Substitutions in an antibody Fv against a RidA family protein

An arginine set among acidic side chains on a helix is the landmark of this site, which lies on a RidA family protein from Actinomycetes. The binder is an antibody Fv, numbered sequentially along each chain. All structures here are computed models of the complex, and all binding outcomes are predictions drawn from them rather than measurements.

Target sequence: MNRFINREGSDLARYGLSGGAVAGGLVFAAATARDPDTMVRDVAAVSISDETRICLERLEATLKREGCSFADVVKINCYLSEDSYRSEFWRTYDEIFVTSGDPAVRITQIVGIACECRVELDAIAVVPATV

Starting Fv: VH: QVQLQESGPGLVKPSETLSLTCTVSGFLSALSTLSWIRQPPGKGLEWIGYIYLSGSTRFHSPLKSRVTISVDTSKNQFSLKLSSVTAADTAVYYCAKSGFKYSSSGYLARAFDYWGQGTLVTVSS VL: DIQMTQSPSSLSASVGDRVTITCRASENINRQLAWYQQKQGKAPKLLLYAADNLEDGVPSRFSGSGSGTDYTLTISSLQPEDFATYFCQHGYDDQFTFGQGTKLEIK

Computed backbone of the complex, before any changes:
């Protein structure tokens, strides 16, 4: 059965959104650094590295609710609002997300991003087998 | 809630390698860093380096050539190796966790919110 | 590397006193500053982060201020359990440097 996930302290459903979903043994998760009260980029997202860390923290929070970690992610899409952000984004991402195991399938695209955000992520993880 | 505990030999001979393990219990976010920090007797604190769960490391520049930090995520352990030790390396060694903390002013900050109890390592013949 | 200089290096005070300890960074650290308390034989304990944010469980008599290069820890009414060594620490730019410490002793 499909399940839908929202981050604590966020009511994305009133905007027609879910922060995550579980279906068919997969977890689907999306993350931005948008402040849910102001609907613009969180003031803590000062640098691209800060914004990336916020996105990764929010992604991890959704994954954790389903017993997943970043090691369970098989696909991740990365969106940047300008190509000039790419080096700082990749450096921060690689430092935190990339493990010694097999890396996720990743693409990075340059696109307009809503709510004055500069970084946005969506990911697909596989729910771990129980032991 | 996170708990950290250092373990390893308390005595190391000069020119040998100091080797310590930190065991972590509780949840550790992939955004947290695990650091080694030392304090020579009667002196201040010196950050040695950190590691992410991903294995990415950063070191205090003066020590970089002698330091290795590693993580075994399957055991929730991370380790320090400091090569070619001298008496100047005698200190209490701490492991400590840092992660993101949000300020009321809208900044992300890093601080060491969880510490192990420390272990004295003496470098002597 | 960013250097952190604390003053004073030691301080004698009585219970009930207001004390201040200062920390100066060699360059702007954008409020990326934490304060720690260390009692004899114990690990440091986090008091404040981001210059002025009180860690959970820390008494409200502790406060912090500052920006740029200059930061201050204040204890508004010193208690017997506050006699300890205090360290500042920056976490700016993926480096961590501690001040040399300030020993607060009973007068």

The arginine is target R53. At the start, heavy L31 and F100 rest against it, light D94 forms a salt bridge with it, and heavy R110 brings a like charge close. Heavy CDR1 also reaches target E60, K64 and F70, CDR2 lies along target E95 and I96, and CDR3 covers target A44, D50, I54 and E57.

1. If heavy F100→Y goes ahead, the starting design is predicted to be roughly matched as a binder. Phenylalanine packs against target R53, and tyrosine keeps that packing while adding a hydrogen bond to the same residue. The new bond may do little more than replace one with water. The starting design stays.

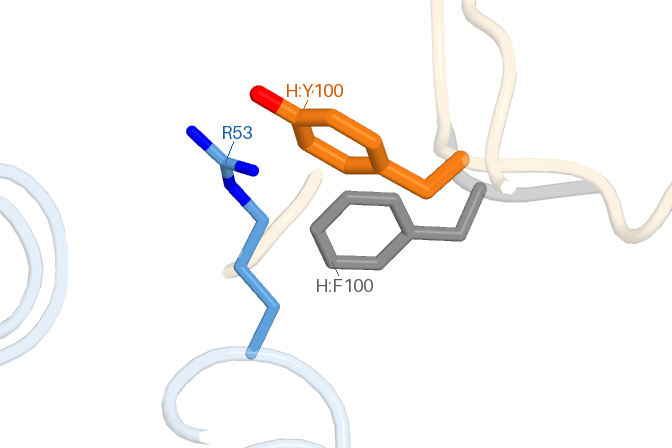
Heavy F100→Y beside target R53, with the old side chain gray, the new one orange and target residues blue. These views use one predicted model apiece and draw its polar contacts as dashes; the text counts only contacts that most of the models share.

2. Of the two, the starting design and the heavy S54→T variant, the better predicted binder is the variant. Serine in this CDR2 position hydrogen bonds to the backbone of target E95. Threonine keeps the bond and also packs against target E95, I96 and V98. Its extra methyl group probably fills a little space on a partly hydrophobic surface without disturbing the hydroxyl. T54 is carried forward.

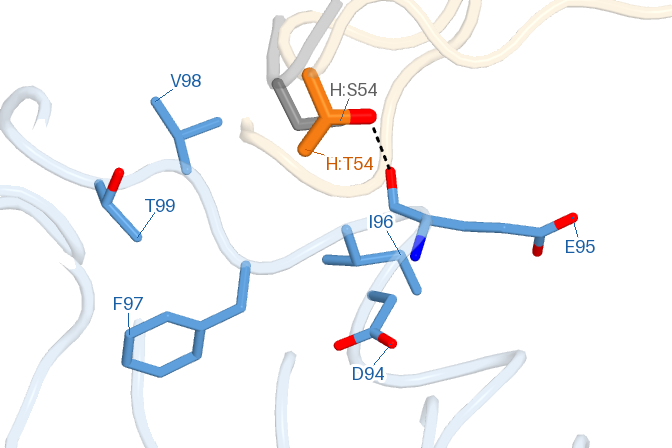
Heavy S54→T with target residues D94 through T99.

3. What is modeled here is heavy L53→S with T57→P, and the pair appears to impair binding severely. Heavy L53 lies against target V98, while T57 makes no lasting contact. The variant cannot be placed reliably on the target, so its contacts are unknown. Serine offers less hydrophobic surface and proline could distort CDR2, but the two effects cannot be separated. Neither is kept.

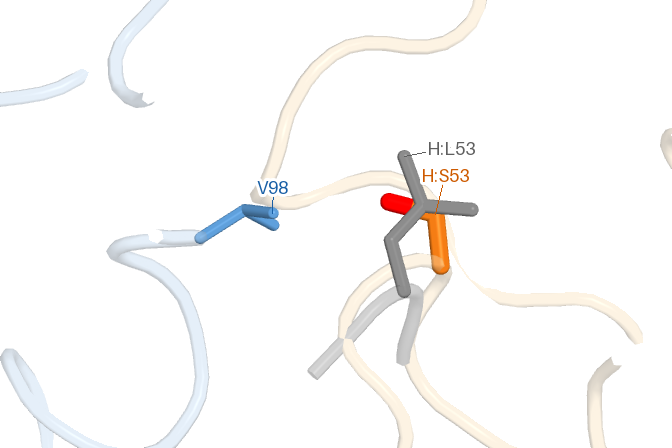
Heavy L53→S near target V98, with the variant laid onto the earlier design's pose.

4. Should the binder carry heavy L53→Q, S98→A and Y107→W, its affinity is expected to rise. Glutamine only grazes target V98, where leucine packs against it, and heavy position 98 has no stable contact before or after. Tryptophan extends tyrosine's faint touch on target A44 to D50 and R53. These contacts do not really explain the gain, and no single substitution can take the credit, though leucine is evidently dispensable at heavy 53. All three join the best design so far.

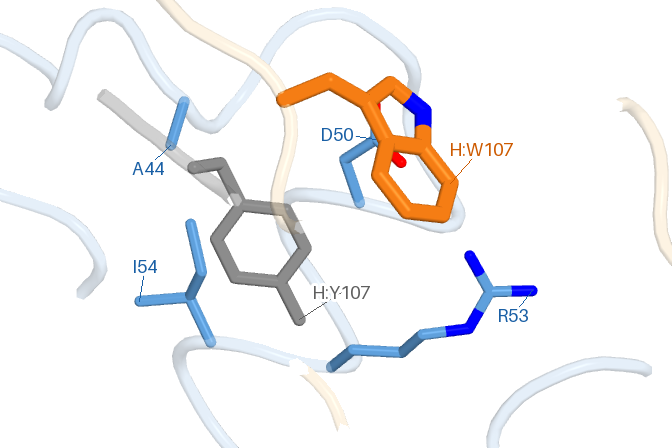
Heavy Y107→W with target A44, D50, R53 and I54.

5. Consider heavy S29→R with Y52→M. Relative to the best design so far, predicted affinity is sharply lowered. Heavy S29 hydrogen bonds to target E60, and the Y52 ring packs on target E95 and I96. The variant has no dependable binding geometry. Arginine might seem a natural partner for a glutamate, but it is far longer than serine, and methionine lacks tyrosine's flat face. Either could be responsible, and both are dropped.

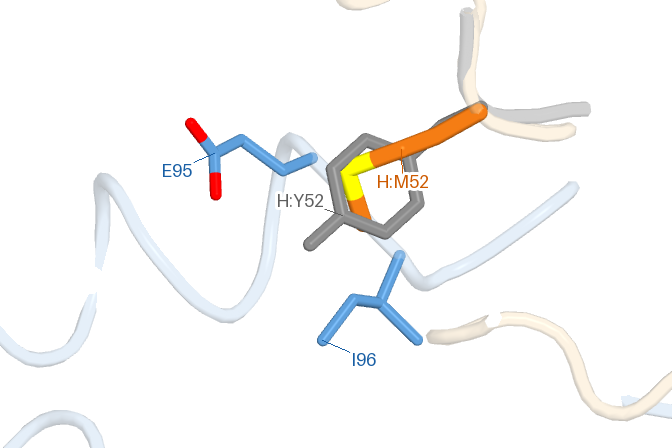
Heavy Y52→M near target E95 and I96, with the variant laid onto the earlier design's pose.

6. Heavy A30→L with F100→W appears in the model to impair binding greatly. Heavy A30 packs on target F70 while its backbone hydrogen bonds to target E60, and heavy F100 leans on target R53. How the variant would sit is uncertain. Both substitutions add bulk at existing contacts, so crowding is a reasonable guess, especially where alanine holds the backbone close to the target. The pair is discarded.

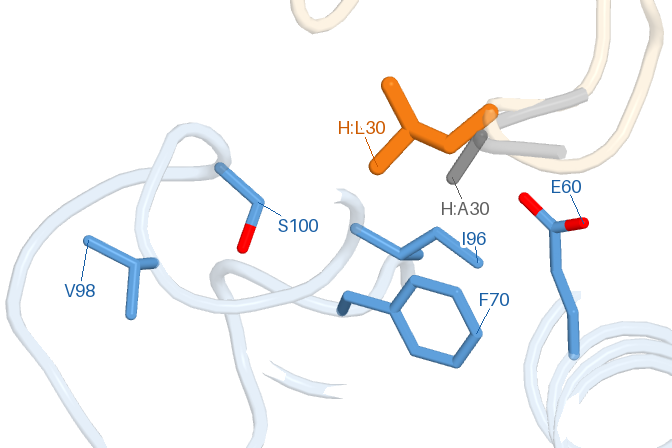
Heavy A30→L with target E60, F70, I96, V98 and S100.

7. If heavy S29→A, Y102→H and G106→L go ahead, the best design so far is predicted to remain much the better binder. Alanine removes the hydroxyl that bonds to target E60. Histidine shortens a side chain that packs on target A44 and hydrogen bonds to E57, and leucine adds bulk where glycine just brushes target V43 and A44. With no trustworthy arrangement for the variant, the blame cannot be divided. None is retained.

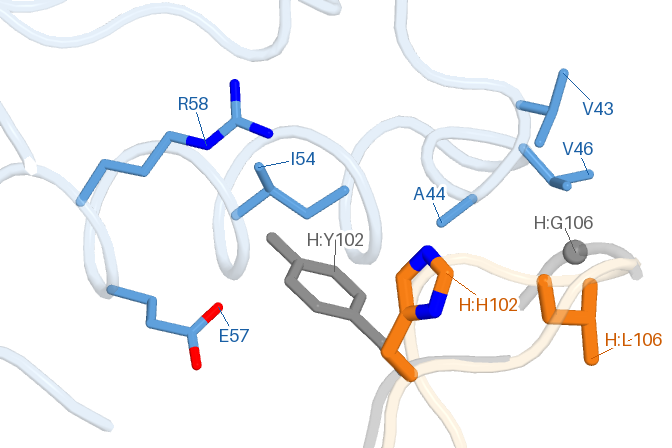
Heavy Y102→H and G106→L near target V43, A44, I54, E57 and R58, with the variant laid onto the earlier design's pose.

8. Between the best design so far and the variant with heavy L31→N and G106→L, the better predicted binder is the former, by a wide margin. Heavy L31 nests among target L56, I96 and the aliphatic stems of R53 and E57. Asparagine is of similar size but polar, and would probably pay to shed its water there. The variant's placement is unresolved, however, and the loss of glycine may contribute too. Both are set aside.

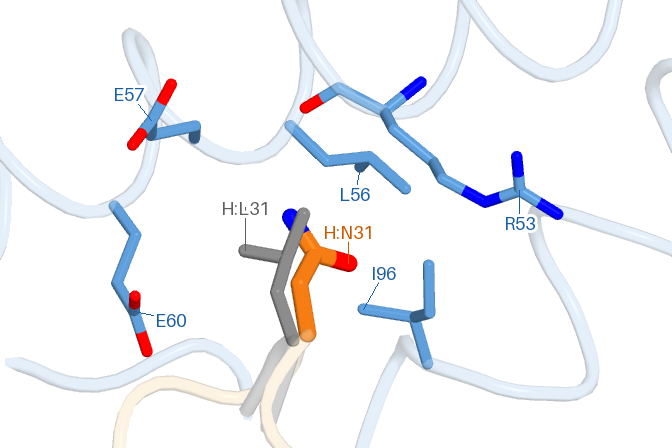
Heavy L31→N near target R53, L56, E57, E60 and I96, with the variant laid onto the earlier design's pose.

9. The model now has heavy S29→I with L31→I, which appears to weaken binding drastically. No convincing complex emerges. Isoleucine at heavy 29 cannot make serine's hydrogen bond to target E60. At heavy 31 it preserves hydrophobicity but branches closer to the backbone, which may fit poorly between target L56 and I96. The best design so far is unchanged.

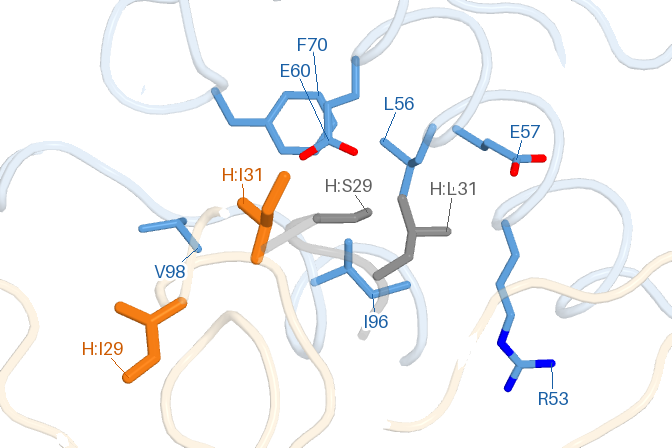
Heavy L31→I and S29→I near target R53, L56, E57, E60, F70 and I96, with the variant laid onto the earlier design's pose.

10. Should the binder carry heavy L31→H, G106→Y and W107→F, its predicted affinity falls steeply. Histidine puts a polar ring in leucine's hydrophobic seat, tyrosine adds a large group beside target V43 and A44, and phenylalanine trims a side chain that only skims target A44, D50 and R53. The variant settles into no clear position, leaving each substitution's share unknown. All are dropped.

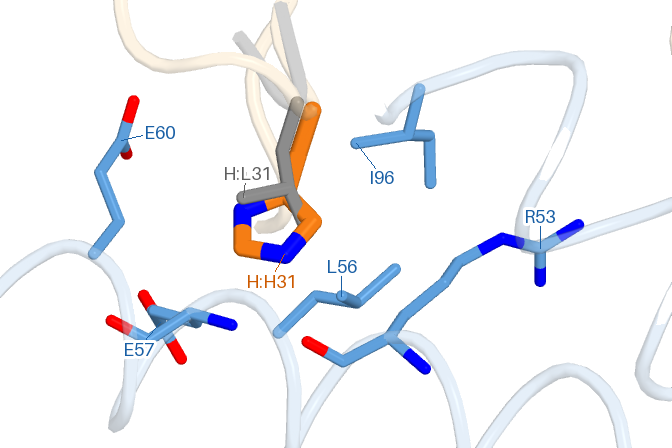
Heavy L31→H near target R53, L56, E57, E60 and I96, with the variant laid onto the earlier design's pose.

11. Consider heavy G106→M alone. Against the best design so far, computed affinity is lowered. Glycine lightly touches target V43 and A44, whereas methionine holds no consistent contact at all. So small a loss hardly explains the result. CDR3 may need glycine's backbone freedom or small size, which would also fit the variants with leucine or tyrosine here. G106 stays.

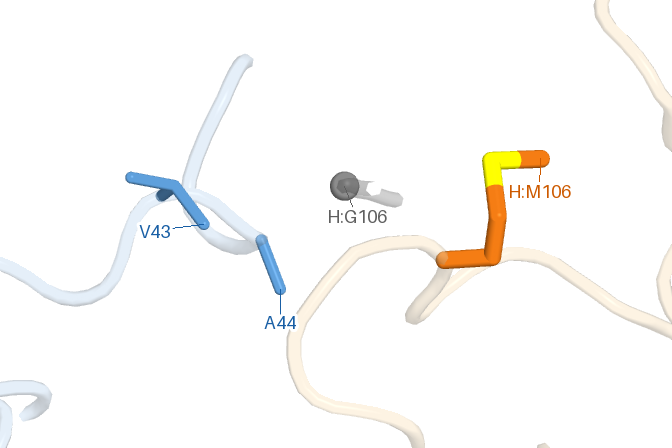
Heavy G106→M with target V43 and A44.

12. Heavy L31→Y with S104→N appears, by prediction, to damage binding badly. Heavy S104 only grazes target V43, while L31 is closely packed against the target helices. The variant yields no reliable contacts to compare. A tyrosine ring that does not suit leucine's space seems the likelier cause, although asparagine cannot be cleared. Neither is carried forward.

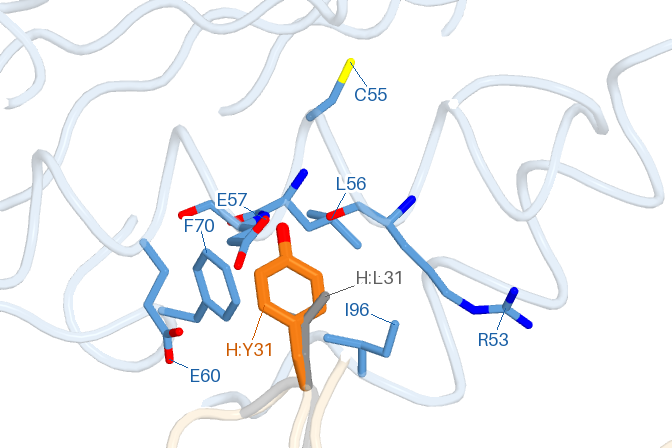
Heavy L31→Y near target R53, L56, E57, E60, F70 and I96, with the variant laid onto the earlier design's pose.

13. If heavy L31→F goes ahead on its own, the best design so far is expected to be far the better binder. Leucine's packing on target R53, L56, E57 and I96 gives way to a complex that cannot be modeled with confidence. Here the effect belongs to one position. Phenylalanine is hydrophobic too, so the site seems to select for size and shape, consistent with the other replacements tried there. L31 stays.

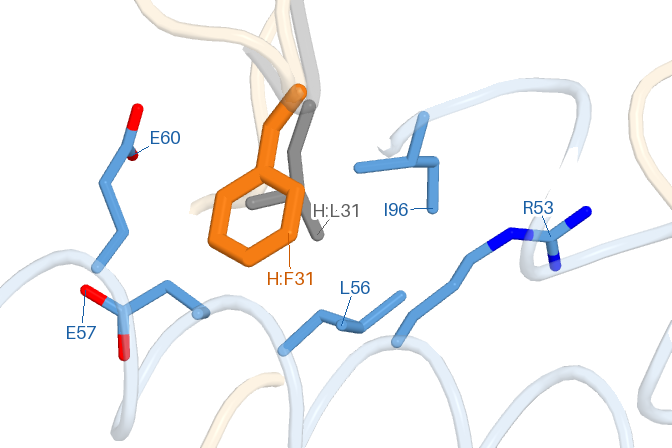
Heavy L31→F with target R53, L56, E57, E60 and I96.

14. Of the best design so far and the variant with heavy F100→Q and Y102→R, the stronger predicted binder is the variant. Glutamine still packs on target R53 and adds hydrogen bonds to its backbone and to target E57. Arginine gives up tyrosine's packing on target A44 and hydrogen bond to E57, but forms salt bridges with target D42 and E57. Long polar side chains seem to suit this charged patch, despite the like charge of nearby target R58. Their separate contributions are unknown, and both are carried forward.

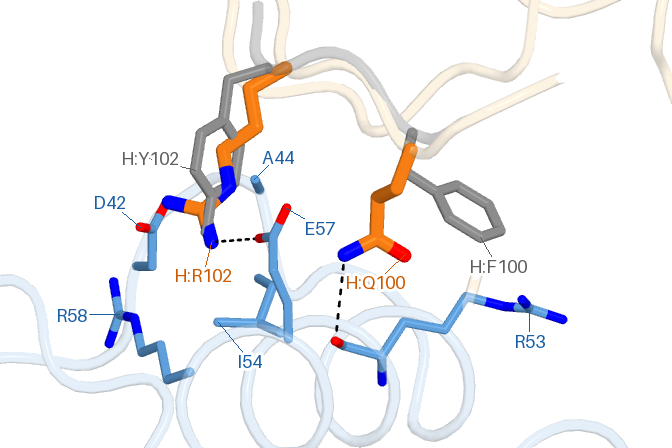
Heavy Y102→R and F100→Q with target D42, A44, R53, I54, E57 and R58.

15. What is modeled in this case is heavy L31→I with T54→Y, and it appears to impair binding heavily. Isoleucine packs on target E57 and I96 but loses R53 and L56. Tyrosine abandons threonine's contacts with target E95, I96 and V98, instead hydrogen bonding to target S69 and the backbone of F70 and A71, and packing on F70, A71 and T99. Heavy Y50 and S56 gain hydrogen bonds to target E95, while heavy Q100 loses its bond to the target R53 backbone. The new contacts apparently fail to make up for a looser hold around R53. Neither substitution is kept.

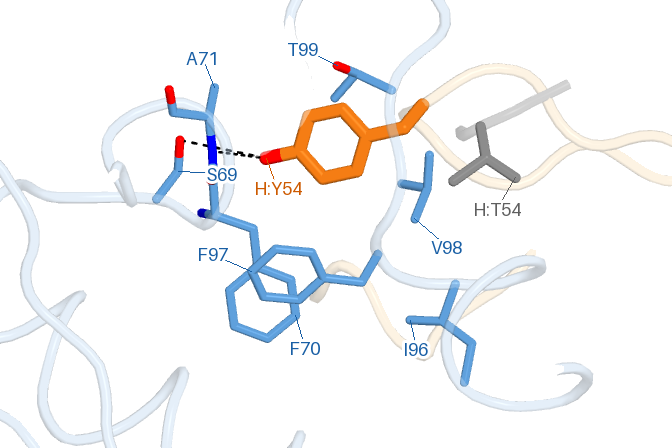
Heavy T54→Y with target S69, F70, A71 and I96 through T99.

The best design overall is variant 14, carrying heavy L53→Q, S54→T, S98→A, F100→Q, Y102→R and Y107→W. It is predicted to bind far better than the starting Fv, with a confidently modeled interface.

Final Fv: VH: QVQLQESGPGLVKPSETLSLTCTVSGFLSALSTLSWIRQPPGKGLEWIGYIYQTGSTRFHSPLKSRVTISVDTSKNQFSLKLSSVTAADTAVYYCAKAGQKRSSSGWLARAFDYWGQGTLVTVSS VL: DIQMTQSPSSLSASVGDRVTITCRASENINRQLAWYQQKQGKAPKLLLYAADNLEDGVPSRFSGSGSGTDYTLTISSLQPEDFATYFCQHGYDDQFTFGQGTKLEIK

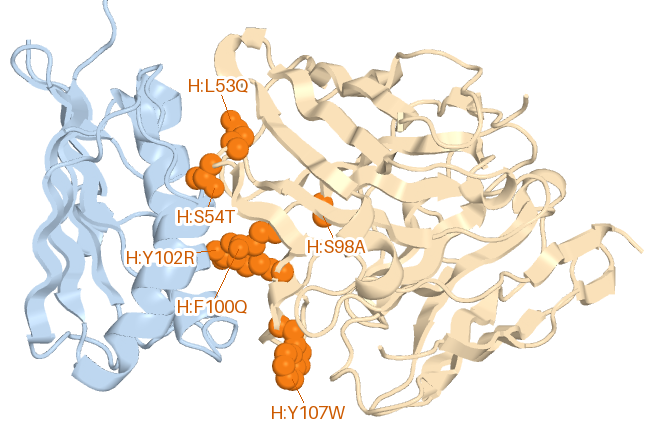
The whole final complex, with the target pale blue, the binder pale orange and side chains that differ from the start shown as orange spheres.

For this target, the predictions favor an interface carried by the heavy chain, with leucine at heavy 31 seated among target R53, L56, E57 and I96. Beside it, they favor keeping small residues, S29 and A30, against target E60 and F70, though these were only changed alongside other positions. In CDR2, threonine at heavy 54 combines a backbone hydrogen bond to target E95 with packing on I96 and V98, next to the aromatic heavy Y52. In CDR3, the favored pairing is heavy Q100 and R102, long polar side chains that engage target R53, E57 and D42, while heavy L108 covers target A44, D50 and I54.

The models argue against replacing heavy L31, even with another hydrophobic residue, and against a bulky side chain at heavy G106. They also caution against counting on extra hydrogen bonds, which bring no predicted gain with tyrosine at heavy 100 and do not rescue the variant with tyrosine at heavy 54.